Interviewer: A tyrosine on one helix, amid acidic residues and lysines, marks this site on a Clostridium Dabb family protein.

The target is: MIRHIVSWNYREDLSKEENYKNARKVKEDLEGLKDKIEGIKFIEVIIDPIKSCTADVILISEFETMKELDYYQVHDEHVKVGKFIRANLTNRQCIDYEF

The starting nanobody is: AVQLQASGGGFVQPGGSLRLSCAASGFTAGYYIMGWFRQAPGKEREFVSAINWVLDYIYYADSVKGRFTISRDNSKNTVYLQMNSLRAEDTATYYCARGGFAYRTFRRGTSAKIVWGQGTQVTVSS

In silico complex, binder last:
């Protein structure tokens, strides 16, 4: 199994309310990919992390193998959501590991 | 635009076999699930089988497991449905279909974004 974790931060030039609205849309769009992209074993987006967390938005996802992860990352529906994310969130970091 | 051409239907006695073919033309990125649905007169269209073209994930309706086999030929952009041990209840018009969804969405058969081929008749009768 592959665990794919991605985190982002809010844009500093946007209001708190606008950033949260964008975070809610990111959560909706990414989690909705489970119905659109084959091979996603688990997907959840956290937009209300606890205060010790330095990230503002967190994707947690799981795939059986690298083949499913690669298919997910290049899929047109994921690319479409990725364009919105790159425009509205910053400081992307990625944690990928086998378990 | 994508077009789907289904063929291979016919008349067969119970216990017989048929092989359906569905050739895709104009195949584009993002439409990696293909499969078969069927509709008997007076009944709703129902899922039969599907394959994810990239992942090679294969799915069957419970009613056809062990009797039908889906496969593909990449060189011809074609999927096949080998139907063995045919029964009278397999009589239907069989439709090839393609979509860019996960299987659990594709199998419902209700999305307006599914591309449908013309049907091919399968009749299983003595």
């Amino acid at each position: 199994m592959i665990r794919h974790i991605v985190s982002w931060n809010y844009r500093e030039d946007l209001s708190k309310e606008e950033n949260y609205k964008n975070a809610r849309k990111v959560k909706e769009d990414l989690e909705g990919l489970k119905d659109k992209i084959e091979g996603i074993k688990f997907i959840e987006v956290i937009i209300d992390p606890i205060k010790s967390c330095t990230a503002d938005v967190i994707l947690i996802s799981e795939f059986e193998t690298m083949k499913e992860l690669d298919y997910y990352q290049v899929h047109d529906e994921h690319v479409k959501v990725g364009k919105f994310i790159r425009a509205n969130l910053t400081n992307r970091q990625c944690i990928d590991y086998e378990f | 635009a994508v077009q789907l051409q289904a063929s291979g239907g016919g008349f067969v006695q119970p216990g017989g076999s048929l092989r359906l073919s569905c050739a895709a033309s104009g195949f584009t990125a993002g439409y990696y699930i293909m499969g078969w649905f069927r509709q008997a007169p007076g009944k709703e269209r129902e899922f039969v089988s599907a394959i994810n073209w990239v992942l090679d994930y294969i799915y069957y309706a419970d009613s056809v497991k062990g009797r039908f086999t889906i496969s593909r030929d990449n060189s011809k952009n074609t999927v096949y449905l080998q139907m063995n041990s045919l029964r009278a209840e397999d009589t239907a018009t069989y439709y090839c279909a393609r979509g860019g969804f996960a299987y659990r969405t594709f199998r419902r058969g209700t999305s307006a974004k599914i591309v449908w081929g013309q049907g091919t008749q399968v009749t299983v009768s003595s």

Designer: All structures and outcomes here are computed predictions, untested by experiment. Numbering is sequential along each chain. Residues 34–39 and 67–77, including that tyrosine, Tyr71, always mean the target's; all others are the binder's. Each step modifies the reference, the best design so far.

Interviewer: By your estimate, does R104L strengthen, weaken or preserve binding?

Designer: Weakens, by this estimate. Arg104 in CDR3 forms a salt bridge with Asp35. Leucine cannot, which may explain why the binder no longer docks convincingly.

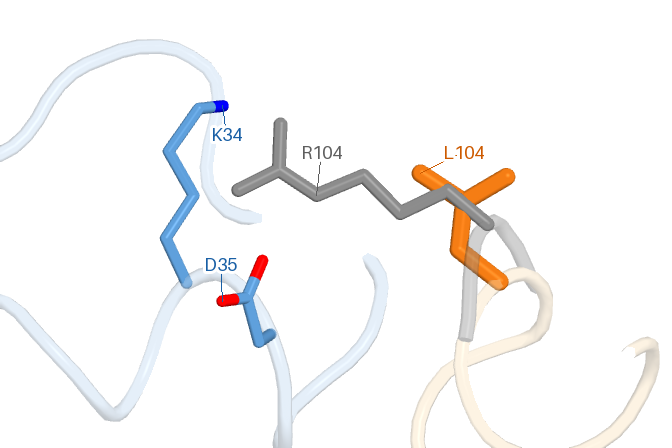
R104L beside Lys34 and Asp35, with the old side chain gray, the new orange and target residues blue. These views use one predicted model apiece and draw its polar contacts as dashes; the discussion ignores those that don't recur across predictions.

Interviewer: Should F101D bind worse than the reference?

Designer: No, it should bind better, and it becomes the reference. Both side chains only graze Asp35 and Lys36, but neighbouring Ala102 gains packing and a backbone hydrogen bond with Lys36, and Leu55 gains a backbone hydrogen bond to Lys67. The benefit may be indirect.

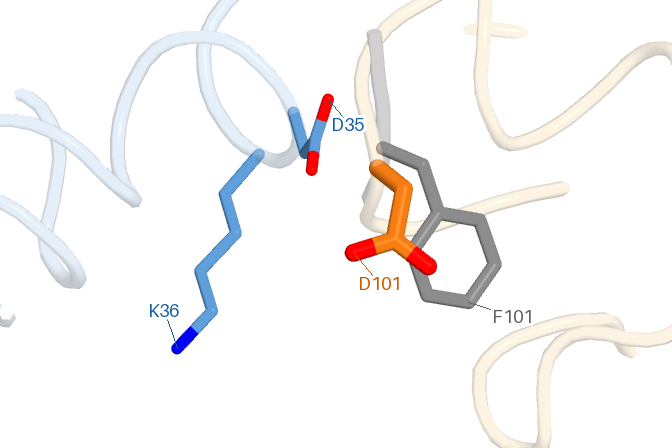
F101D beside Asp35 and Lys36.

Interviewer: Assume D101G is introduced. Is binding predicted to drop?

Designer: Yes, predicted to drop. Glycine makes the same faint contacts. Val54 gains a backbone hydrogen bond to Lys67, but Ala102 leaves Ile37, perhaps because the loop loosens.

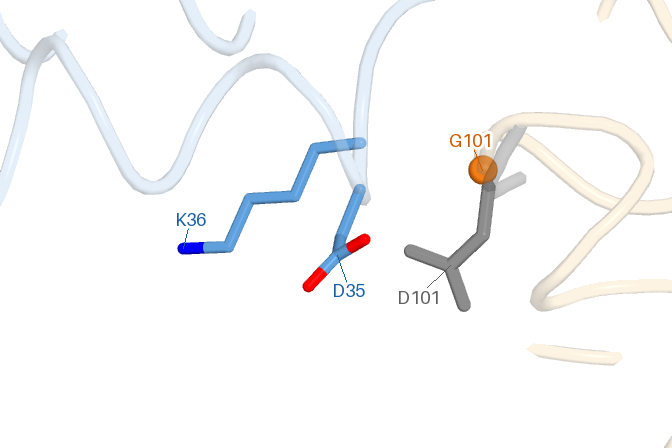
D101G beside Asp35 and Lys36.

Interviewer: After Y32F+Y59R, does predicted binding go down?

Designer: Yes, it goes down. Phe32 in CDR1 still rests against Tyr71, while Arg59 in CDR2 replaces tyrosine's hydrogen bond and packing at Glu38 with a salt bridge. Either substitution could be responsible.

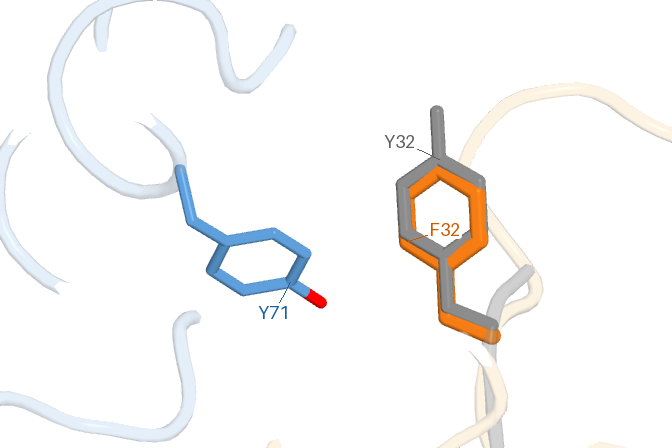
Y32F beside Tyr71.

Interviewer: Tell me if L55H+R104I compromises binding.

Designer: Yes, severely in the prediction, with no reliable placement. Leu55 nestles among Glu38, Lys67, Glu68 and Tyr71, where polar histidine may fit poorly, and isoleucine cannot keep Arg104's salt bridge.

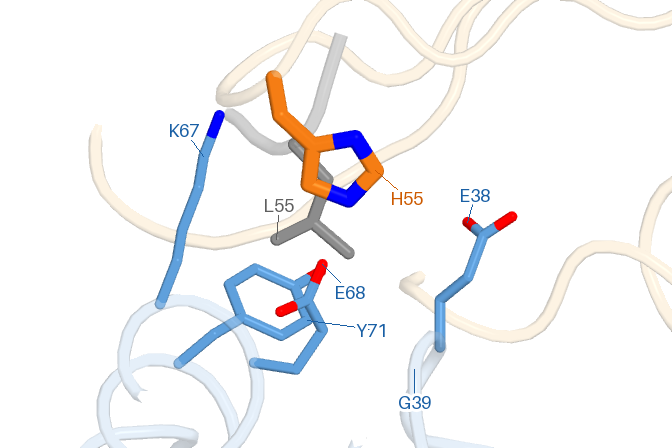
L55H laid onto the earlier pose, beside Glu38, Lys67, Glu68 and Tyr71.

Interviewer: What is your estimate for A29K+N52H?

Designer: Stronger predicted binding, so both carry forward. Ala29 hardly reaches Asp76, whereas the longer, positive lysine lies against it and forms a salt bridge. His52 retains asparagine's hydrogen bond to Tyr71 and adds packing against Glu38 and Tyr71. Together these apparently outweigh losing Leu55's backbone bond and Tyr59's packing.

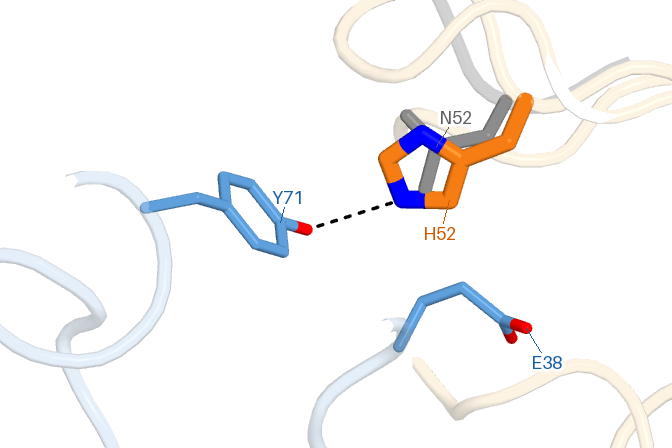
N52H beside Glu38 and Tyr71.

Interviewer: Should H52L+R104Q bind worse than the reference?

Designer: Yes, far worse, with no trustworthy pose predicted. Leucine cannot supply His52's hydrogen bond to Tyr71, and neutral glutamine cannot form a salt bridge with Asp35.

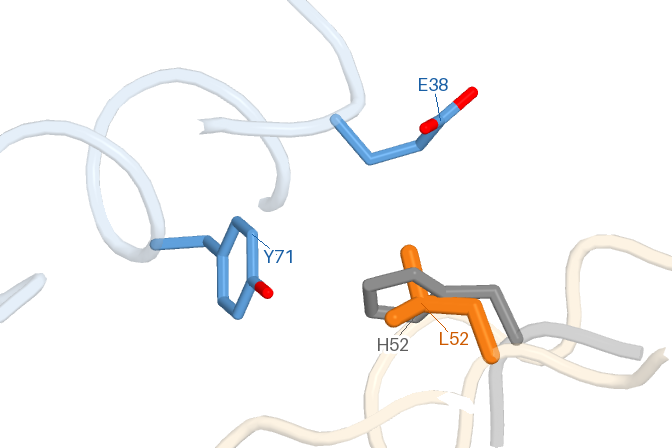
H52L beside Glu38 and Tyr71.

Interviewer: With L55F+D56R, is binding predicted to drop?

Designer: Yes, it is. Phe55 touches the same residues as leucine, but Asp56's salt bridge to Lys67 disappears, and arginine, possibly repelled by that lysine, finds no lasting partner. Packing also lapses between Lys29 and Asp76, and between Tyr57 and Glu68.

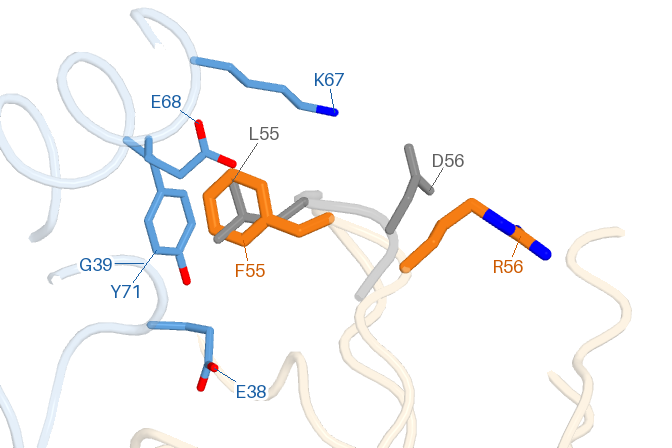
L55F+D56R beside Glu38, Lys67, Glu68 and Tyr71.

Interviewer: After H52V+R104K, does binding go down?

Designer: Yes, modelled binding falls. Val52 keeps contact with Glu38 but loses Tyr71, and Asp56's salt bridge goes too. Lys104, though positive, does not hold Asp35, suggesting that arginine's reach and shape matter.

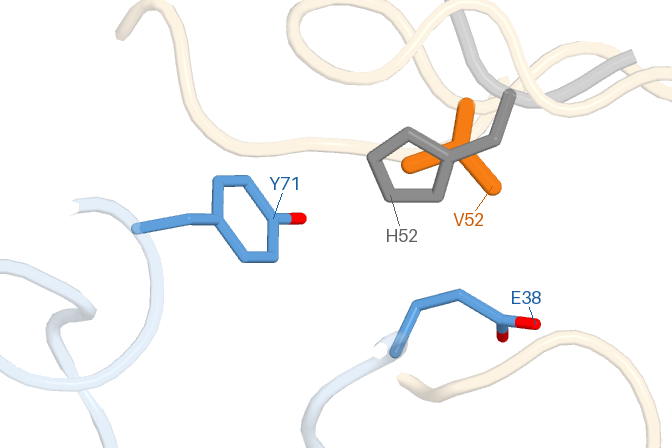
H52V beside Glu38 and Tyr71.

Interviewer: Tell me if Y59V+A102Y compromises binding.

Designer: Yes, the predicted loss is large, and the pose is uncertain. Valine cannot make Tyr59's hydrogen bond to Glu38. Ala102 lies close along Asp35 through Glu38, probably leaving little room for tyrosine.

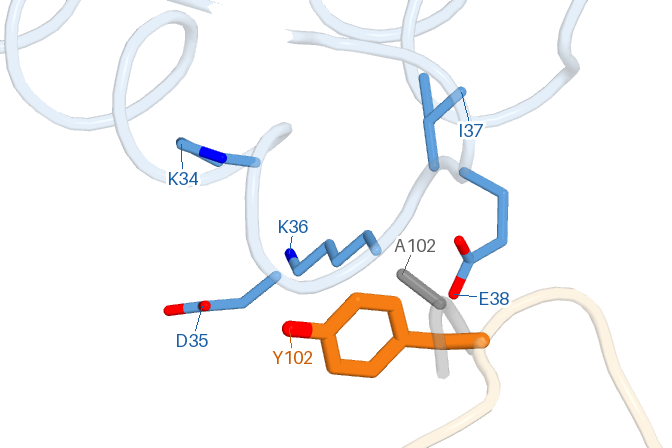
A102Y beside Lys34 through Glu38.

Interviewer: Does V54D+R104H strengthen, weaken or preserve binding?

Designer: Weakens it greatly, by this estimate, with no dependable pose. Aspartate puts a charge where Val54 meets Tyr71, and histidine, shorter and mostly neutral, is probably a poor substitute for arginine at Asp35.

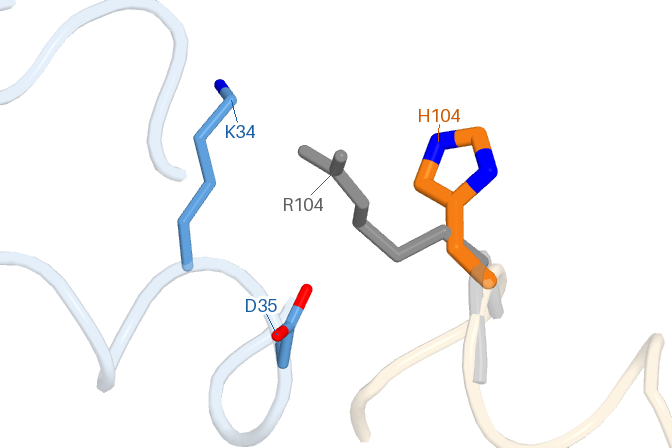
R104H laid onto the earlier pose, beside Lys34 and Asp35.

Interviewer: Should L55I+D101N bind worse than the reference?

Designer: Yes, far worse in the prediction, which cannot place it securely. Isoleucine branches nearer the backbone and may misfit Leu55's niche, while asparagine removes a charge near Lys36. The contacts don't explain so large a loss.

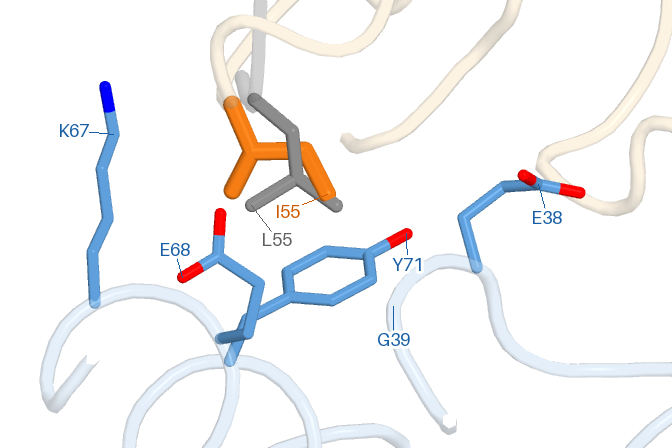
L55I beside Glu38, Lys67, Glu68 and Tyr71.

Interviewer: Assume Y32H+D101E. Is binding predicted to drop?

Designer: No, it's predicted to rise, making this the reference. His32 keeps the packing against Tyr71 and adds a hydrogen bond. The longer Glu101 settles against Lys36, which aspartate only brushes, although Lys29 loses its packing with Asp76.

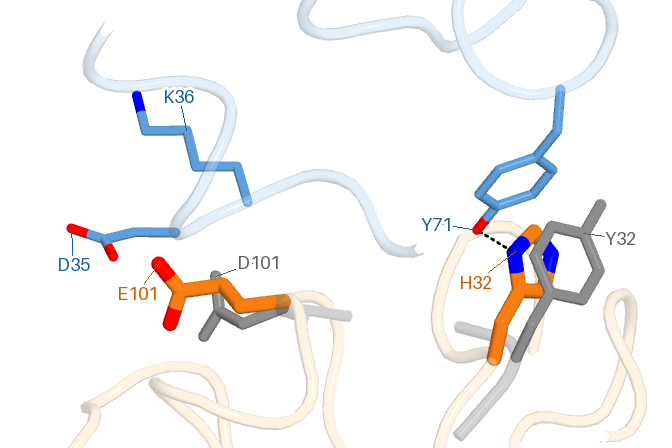
Y32H+D101E beside Asp35, Lys36 and Tyr71.

Interviewer: After I33L+Y57M, does predicted binding go down?

Designer: Yes, sharply. Position 33 goes from no stable contact to skimming Glu38. Met57 still lies against Glu38 and Glu68 but lacks tyrosine's hydrogen bond to Glu68, a plausible cost. A salt bridge between binder Lys113 and Glu77 also disappears.

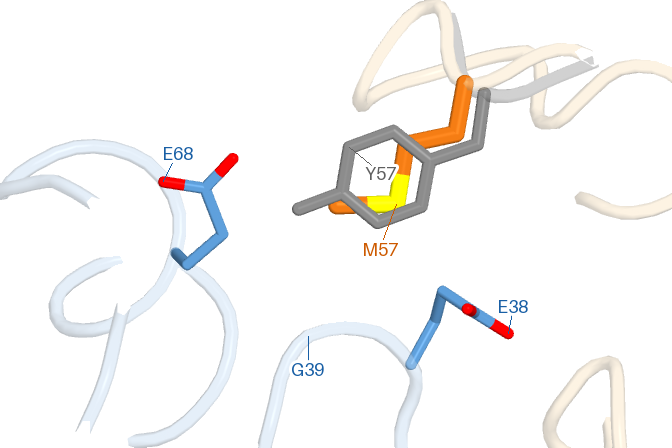
Y57M beside Glu38, Gly39 and Glu68.

Interviewer: Tell me if E101D compromises binding.

Designer: Yes, heavily, as computed. Asp101 hydrogen-bonds to Tyr71 and His75 but gives up the packing against Lys36. Aspartate beats phenylalanine and glycine in the earlier background, yet here glutamate's extra reach seems worth more than those new bonds.

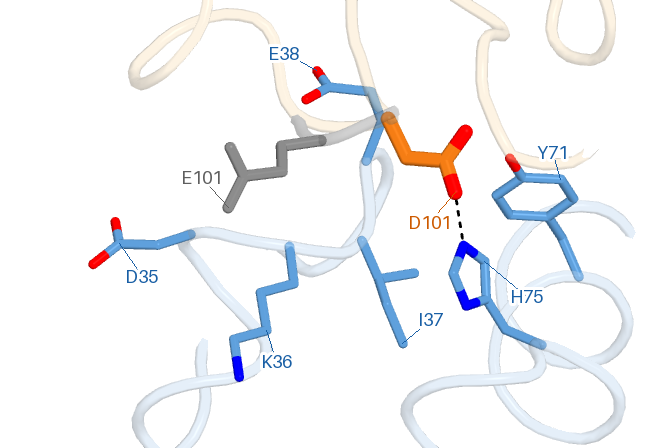
E101D beside Lys36, Tyr71 and His75.

Interviewer: What is your estimate for E101P+A102S?

Designer: Much weaker predicted binding, without a credible pose. Glu101 leans on Lys36, and Ala102 pairs its backbone with those of Asp35 and Lys36. Proline may distort that stretch, and serine adds a hydroxyl in close quarters.

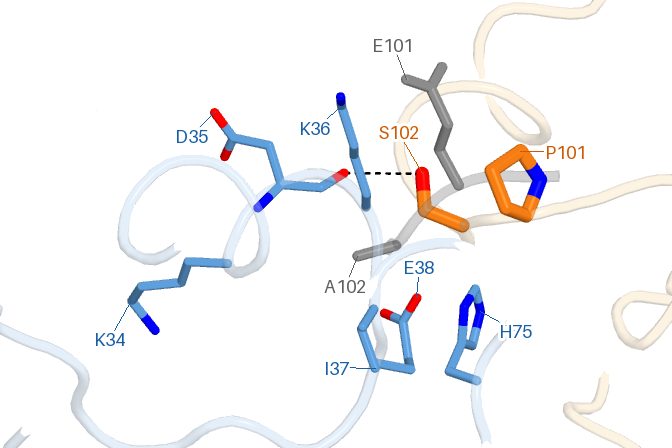
E101P+A102S beside Lys34 through Glu38, and His75.

Interviewer: Should H32D+G100S bind worse than the reference?

Designer: No, it is expected to bind better, and both are kept. Asp32 preserves histidine's hydrogen bond and packing with Tyr71. Ser100 grazes Lys36, as glycine does, and also His75. These small differences don't explain the gain.

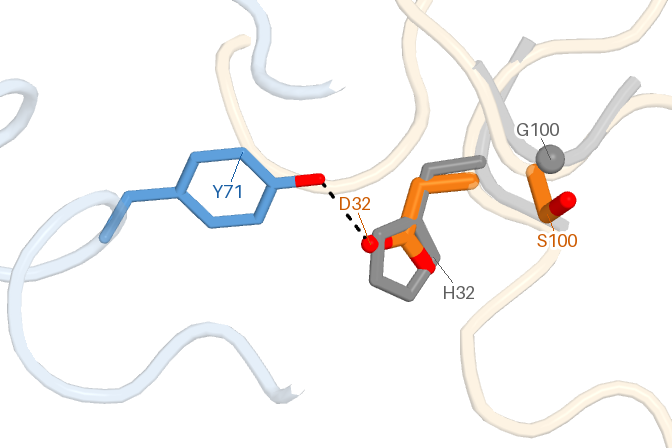
H32D+G100S with Tyr71.

Interviewer: With V54A+Y57N, is binding predicted to drop?

Designer: Yes, predicted to drop. Ala54 still touches Tyr71 but loses the backbone hydrogen bond to Lys67. Asn57 hydrogen-bonds to Glu38, apparently too little to replace tyrosine's packing against both glutamates and its bond to Glu68.

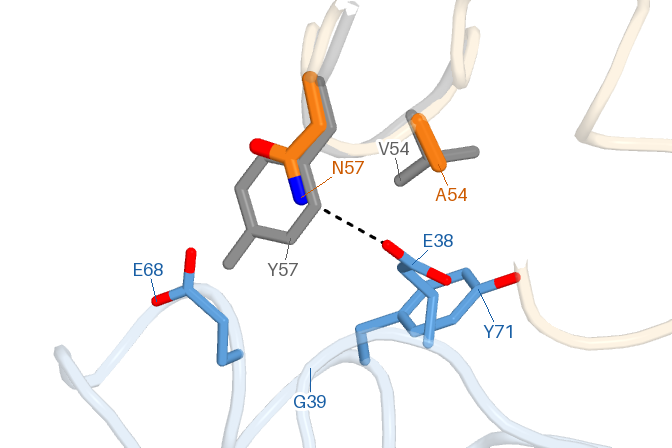
V54A+Y57N beside Glu38, Glu68 and Tyr71.

Interviewer: Which design ranks highest overall?

Designer: The one carrying A29K+Y32D+N52H+G100S+F101E, predicted to bind far better than the start, with a confidently modelled interface.

Its sequence is: AVQLQASGGGFVQPGGSLRLSCAASGFTKGYDIMGWFRQAPGKEREFVSAIHWVLDYIYYADSVKGRFTISRDNSKNTVYLQMNSLRAEDTATYYCARGSEAYRTFRRGTSAKIVWGQGTQVTVSS

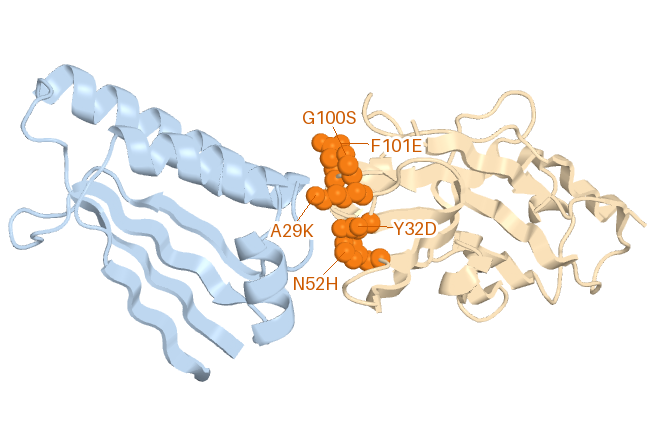
The final complex, target pale blue and binder pale orange, with side chains that differ from the start as orange spheres.

Interviewer: What does this target want from a binder?

Designer: Around Tyr71, the predictions favor side chains that both pack and hydrogen-bond, Asp32 and His52, alongside nonpolar Val54 and Leu55. Tyr57 and Tyr59 offer hydrogen bonds to Glu68 and Glu38 respectively, and Asp56 pairs with Lys67. In CDR3 they favor glutamate at 101, a small Ala102 whose backbone meets the target's, and Arg104 against Asp35, with Tyr103 and Thr105 adding hydrogen bonds.

They argue against replacing Arg104 or shortening Glu101, each disfavored by a single substitution. Bulk at 102, reshaping Leu55, reversing the charge at 56 and removing Tyr57 or Tyr59 also look unfavorable, though that evidence comes from paired substitutions, so the individual costs remain uncertain.